User: The target is an acyl carrier protein from Shewanella, possibly just one domain of it, and the binder is a nanobody.

Target: MLNTNLENEVVHTIVAEVLNKSVDDIDLNTKIINYGIDSIQVLDIIGRIRRYYELNDFRVDLANMTIAELDEKIINILSL

Starting nanobody: QVQLQESGGGLVQPGGSLRLSCAASGSISGINIMGWYRQTPGNQRELVATIGPYGSAIYADSLKGRFTISRENAENTVYLQMNSLKPEDTAIYYCKYFVYLRRGSAVDYWGQGTQVTVSS

The two are predicted to dock like this:
Amino acid sequence: MLNTNLENEVVHTIVAEVLNKSVDDIDLNTKIINYGIDSIQVLDIIGRIRRYYELNDFRVDLANMTIAELDEKIINILSL
Amino acid sequence: QVQLQESGGGLVQPGGSLRLSCAASGSISGINIMGWYRQTPGNQRELVATIGPYGSAIYADSLKGRFTISRENAENTVYLQMNSLKPEDTAIYYCKYFVYLRRGSAVDYWGQGTQVTVSS
């Protein structure tokens, strides 16, 4: 069976949209800061993640994370 | 389906240490979170710690610093190192395996539990 991670696609898409890039241009294992993100874009991504996953509190050092790490952290919070 | 087997519980004196293990057989596609919860009689299960495959861990605030969660992905096994044990740590410790499938849908499995007793 294909090892598809659908939750990586949600966060991947959000990040790509906020950075105004194609998802194909963003690697899941590259730190987000390497794409030239600013503080307004960080807040936008956090806000979209909070709305999609219905999170009341979500605070991360997003720029220094990869999309894969971000997805794992979100899923870990949801497991509680 | 996923089956969980805990081990490593037992009787220990205050100040002692134990290491719990939980091996998962089977798998479900996606990021799986493994962790430990504990329960005393008459109370709800409470979080101890959880950890993802990339090493992101969450601990209950009251246990921070004394317990360490880790996992071995190749063996689908999670560990809980418990140090400086106190009588109030006495509980049944349950392993949990969790996968988020999609918005509003998740799967979790629980082990049978392993008793930890801290008493002189």

Where is the site?

Reply: It centres on the target's last helix, A68 to S79, with the terminal L80 and nearby Y52 and Y53. Numbering is sequential along each chain, not an antibody scheme. Every structure here, and every gain, loss or tie, is computed rather than measured.

User: I'll name changes by nanobody position and their partners by target position. In CDR2, G55 grazes E72, and I58 rests against N76, I77 and L80. Does G55S/I58V leave binding intact?

Reply: No, it is predicted to impair binding, so the start remains the baseline. The candidate has no reliable placement. Valine may cover the hydrophobic patch less fully, or the loop may need glycine's flexibility.

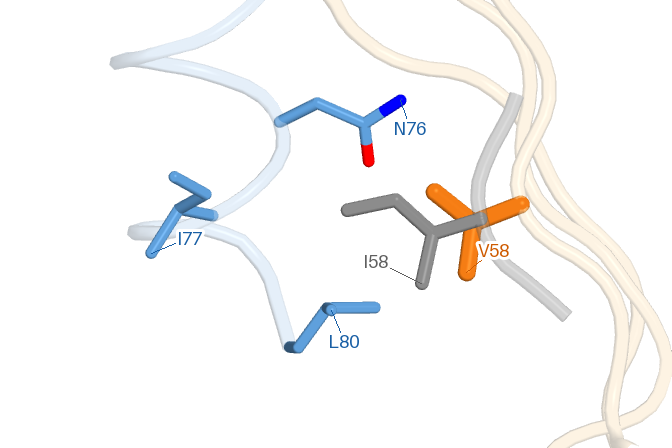
The I58V change beside target N76, I77 and L80, with the old side chain gray, the new one orange and target residues blue. Here and below, any dashes link polar atoms that lie close in one sampled model; only those that persist from model to model count as bonds in the text.

User: Also in CDR2, G52 skims E72 and N76, while S56 makes backbone hydrogen bonds to both. Should G52F/S56M go into affinity maturation?

Reply: No; it seems to undermine predicted binding severely. Its position is uncertain, but two bulkier residues plausibly crowd a loop lying close to the helix.

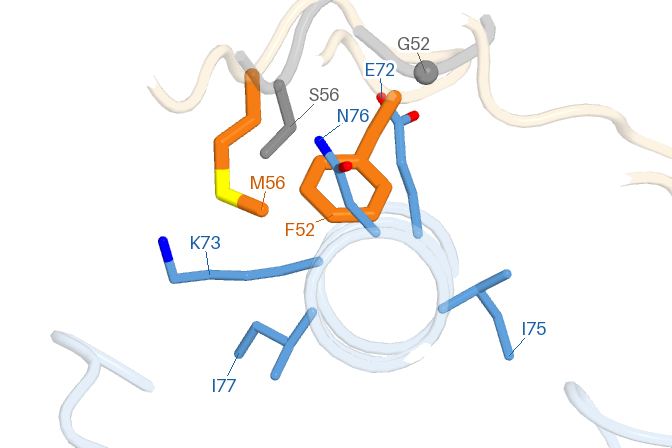
S56M and G52F laid onto the baseline's pose, near target E72, K73 and N76.

User: CDR2's P53 brushes E72. Y54 lies against A68 and E72, with a backbone hydrogen bond to E72. Would you keep P53R/Y54G or drop it?

Reply: Drop it; modelled binding suffers badly, and no dependable arrangement emerges. Losing proline and gaining glycine could loosen the loop, besides removing the ring's packing.

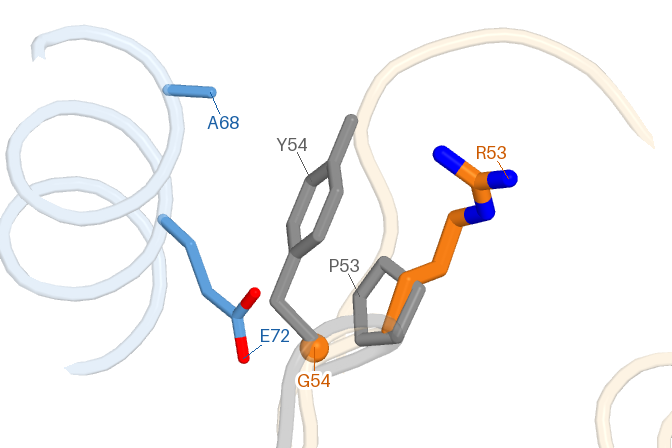
Y54G and P53R overlaid on the baseline's pose, beside target A68 and E72.

User: Back to G52 and S56, which face E72 and N76. What is the expected outcome of G52K/S56R?

Reply: Binding is expected to be much diminished, with no trustworthy pose. Positive charge might seem to suit E72, but both hydrophobic and charged pairs fare poorly here, suggesting limited room.

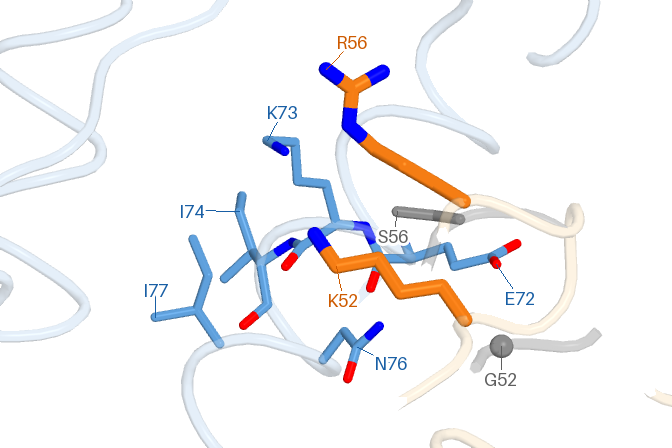
S56R and G52K placed on the baseline's pose, near target E72, K73 and N76.

User: Positions 53 to 56 all border E72. Would P53H/Y54N/G55R/S56D bind better or worse than the baseline?

Reply: Far worse, by prediction, and its placement is unresolved. Aspartate could repel E72, or the rebuilt turn could lose its shape; no single change can be blamed.

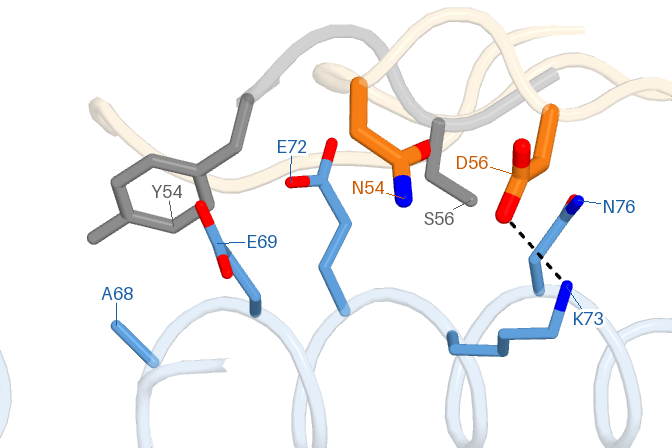
Y54N and S56D with target A68, E69, E72, K73 and N76.

User: Y54 covers A68 and E72, and F98 in CDR3 contacts I75, L78 and S79. After Y54E/F98V, does binding go down?

Reply: Yes, the computed drop is large, and the candidate finds no convincing fit. Glutamate would approach an acidic surface, while valine would leave hydrophobic residues less covered.

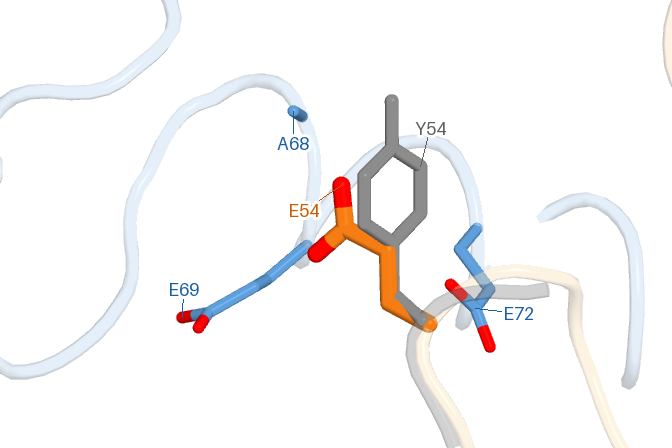
Y54E superimposed on the baseline's pose, beside target A68, E69 and E72.

User: CDR2's I51 and G52 lightly touch N76, G52 and Y54 meet E72, and CDR3's Y100 leans on Y53, I75 and L78. Does binding survive I51V/G52D/Y54E/Y100R?

Reply: No, predicted binding is heavily impaired, leaving no credible pose. Two new acids near E72 and a charge replacing a ring on a hydrophobic patch are all suspects.

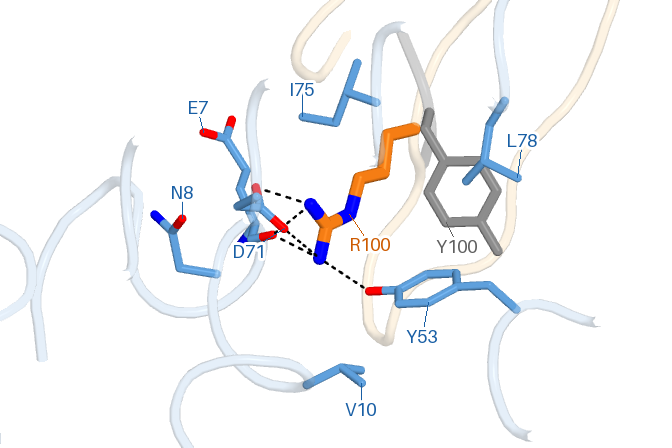
Y100R among target E7, Y53, D71, I75 and L78.

User: Y54, again, sits over A68 and E72. Does Y54M belong in the maturation round?

Reply: Yes; it seems to boost predicted binding and becomes the baseline. Methionine keeps those contacts and the backbone hydrogen bond, and also reaches E69. Its flexible, uncharged chain may follow the helix better than a rigid ring. The gain comes despite nanobody I31 losing contact with target D71, and nanobody Y100 with target Y53.

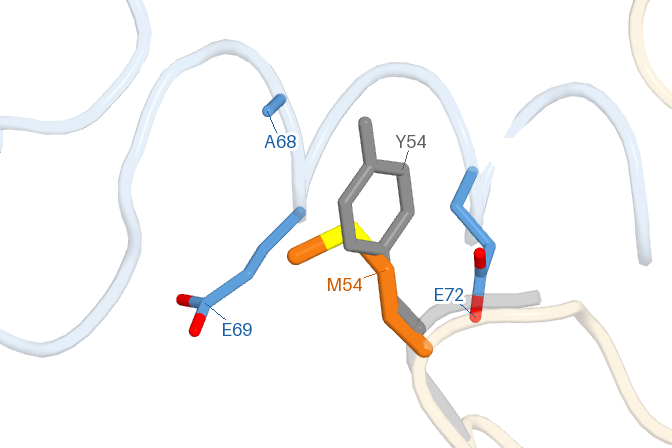
Y54M beside target A68, E69 and E72.

User: I58 still nestles against N76, I77 and L80. Keep I58F or drop it?

Reply: Drop it; predicted binding falls sharply, and the pose becomes unreliable. This lone change suggests that hydrophobicity is not enough: a ring probably fits poorly where branched isoleucine sits.

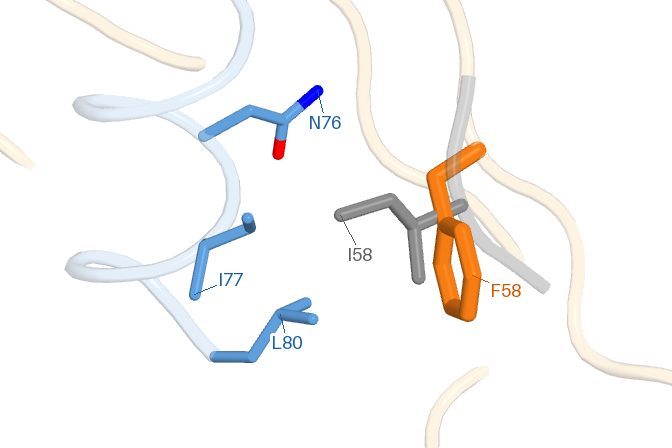
I58F beside target N76, I77 and L80.

User: CDR2's A57 grazes N76. In CDR3, L101 grazes E7, and D108 has no steady partner. R103 now has a backbone hydrogen bond to E7, and lies against Y52, hydrogen-bonding to its backbone. What should I expect from A57T/L101F/R103K/D108S?

Reply: Binding is predicted to improve, so all four changes enter the baseline. K103 keeps the Y52 contacts and trades the E7 bond for a salt bridge with target E54. T57 skims K73 and N76, F101 skims L6, and S108 stays clear. Nanobody S56 also gains a hydrogen bond to N76. The new polar contacts may explain the gain, though no change is isolated.

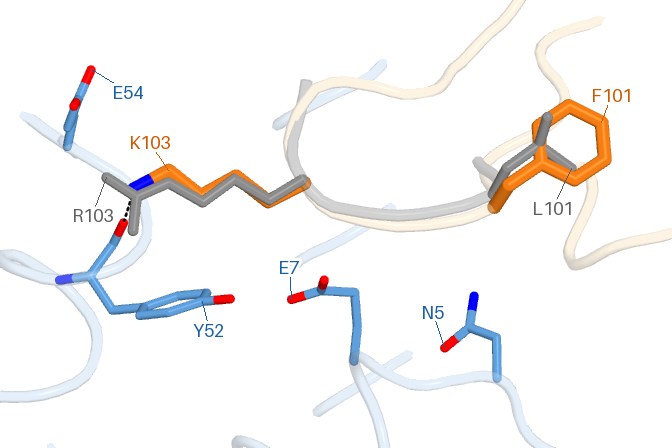
R103K and L101F near target N5, E7, Y52 and E54.

User: V107 in CDR3 makes no lasting target contact. Is V107I better or worse?

Reply: Neither; predicted binding is about the same, and the baseline keeps valine. Isoleucine also stays off the target, so its extra carbon presumably has little to do.

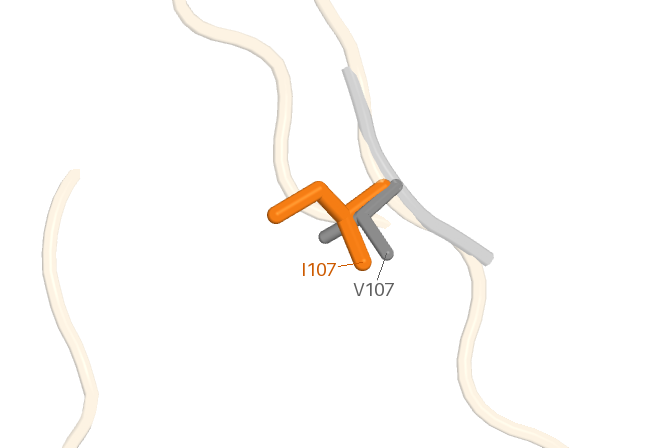
V107I, with no target residue close enough to be drawn.

User: I31 in CDR1 touches I75, and A106 in CDR3 has no steady partner. Does I31R/A106S lower binding?

Reply: No, predicted binding rises instead, and both changes join the baseline. R31 retains I75, reaches E7 and forms a salt bridge with D71, while nanobody P53 loses packing against E72. Arginine offers a long hydrocarbon stem and a positive tip, which suits a hydrophobic patch edged by acids. S106 makes no steady contact, so R31 is the likelier contributor, though untested alone.

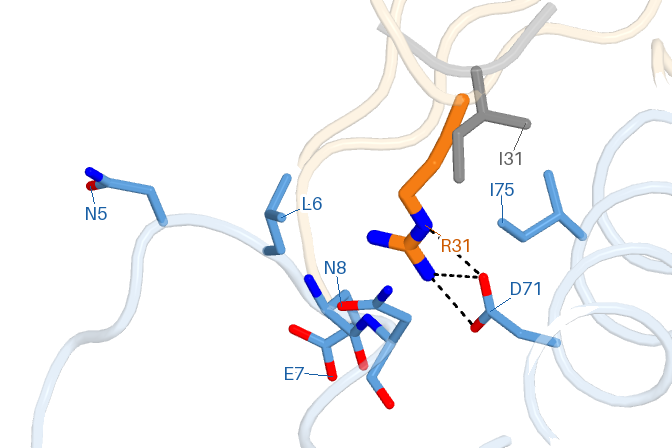
I31R among target E7, N8, D71 and I75.

User: R31 pairs with D71 and K103 with E54, while I58 meets I77 and L80, and F98 meets I75 and L78. Does R31V/I58H/F98E/K103R preserve binding?

Reply: No, modelled binding is greatly impaired, with no settled placement. Valine cannot form the D71 salt bridge, and both hydrophobic patches receive more polar residues, so several causes are plausible.

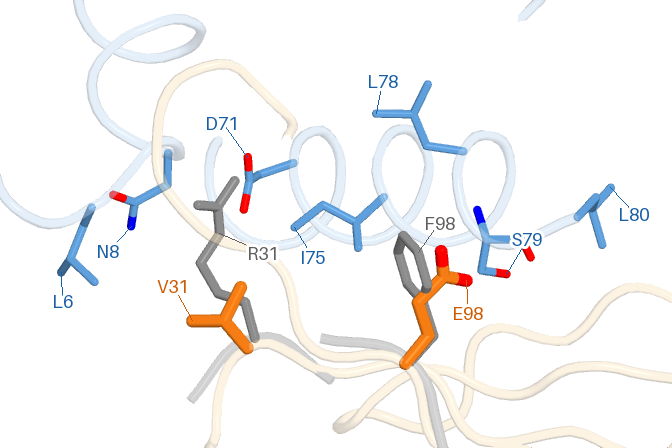
R31V and F98E laid onto the baseline's pose, near target D71, I75, L78 and S79.

User: R31 contacts E7, D71 and I75, and I58 contacts N76, I77 and L80. Should just R31I/I58H advance to maturation?

Reply: No; it appears to weaken predicted binding greatly. I31 keeps only I75, and H58 only L80. Nanobody S56 loses its added hydrogen bond to N76, although P53 regains E72. Both the missing salt bridge and the thinner packing probably matter.

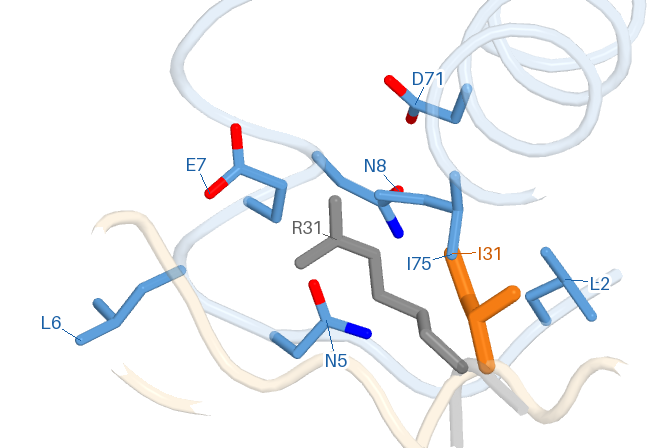
R31I among target E7, N8, D71 and I75.

User: T50 in CDR2 hydrogen-bonds to N76. Would you keep T50A?

Reply: Drop it; computed binding suffers badly, and no firm pose remains. Alanine lacks the hydroxyl, so this single change points to that hydrogen bond as an anchor.

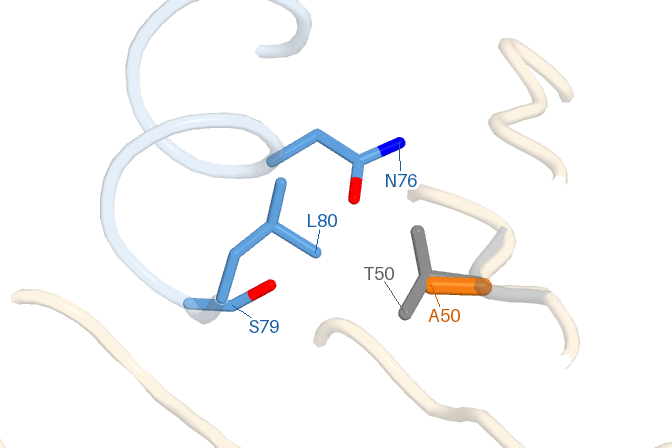
T50A overlaid on the baseline's pose, near target N76, S79 and L80.

User: Besides T50's bond to N76, G55 now has a backbone hydrogen bond to E72. What is the likely outcome of T50F/G55H?

Reply: Binding is predicted to be much weaker, again without a dependable pose, so the baseline stands. Phenylalanine also lacks the hydroxyl, and histidine may strain the turn.

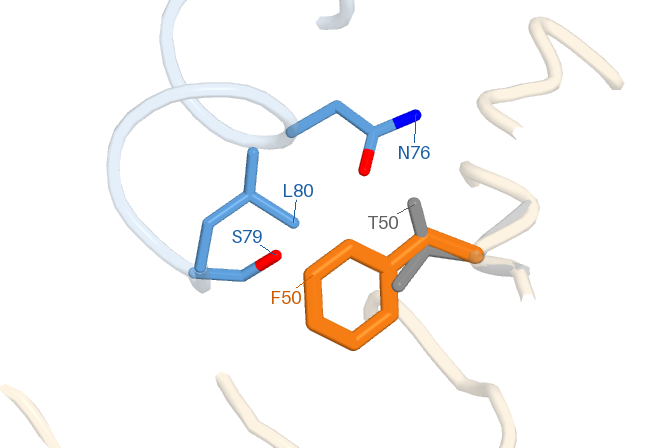
T50F placed on the baseline's pose, near target N76, S79 and L80.

User: Which design is best overall?

Reply: The one carrying I31R/Y54M/A57T/L101F/R103K/A106S/D108S. It is predicted to bind far better than the start, with a confidently modelled interface.

Final nanobody: QVQLQESGGGLVQPGGSLRLSCAASGSISGRNIMGWYRQTPGNQRELVATIGPMGSTIYADSLKGRFTISRENAENTVYLQMNSLKPEDTAIYYCKYFVYFRKGSSVSYWGQGTQVTVSS

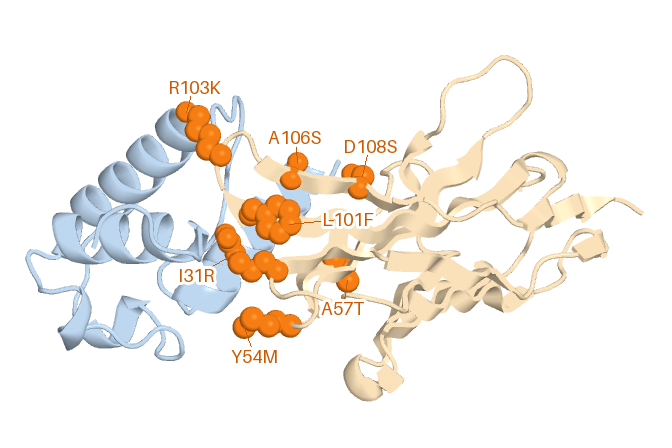
The whole final complex, with the target pale blue, the nanobody pale orange and side chains that differ from the start as orange spheres.

User: What does this target want from a binder?

Reply: The predictions favor hydrophobic cover along its last helix. Nanobody I33, F98 and Y100 gather around target I75, with the two rings also covering L78. Branched I58 meets I77 and L80, and framework L47 also touches L80.

They favor precise polar contacts too: T50's hydroxyl to target N76, nanobody K96 to the backbone of target S79, and a compact CDR2 whose backbone bonds to E72 and N76. That loop does best with small G52, G55 and S56, and flexible, uncharged M54. At the edges, long positive side chains, R31 and K103, pair with target D71 and E54.

They disfavor losing the hydroxyl at 50 and putting a ring at 58. On the less certain evidence of combined changes, they also argue against bulk at 52, 55 or 56, acids facing target E72, and giving up the aromatic rings at 98 and 100.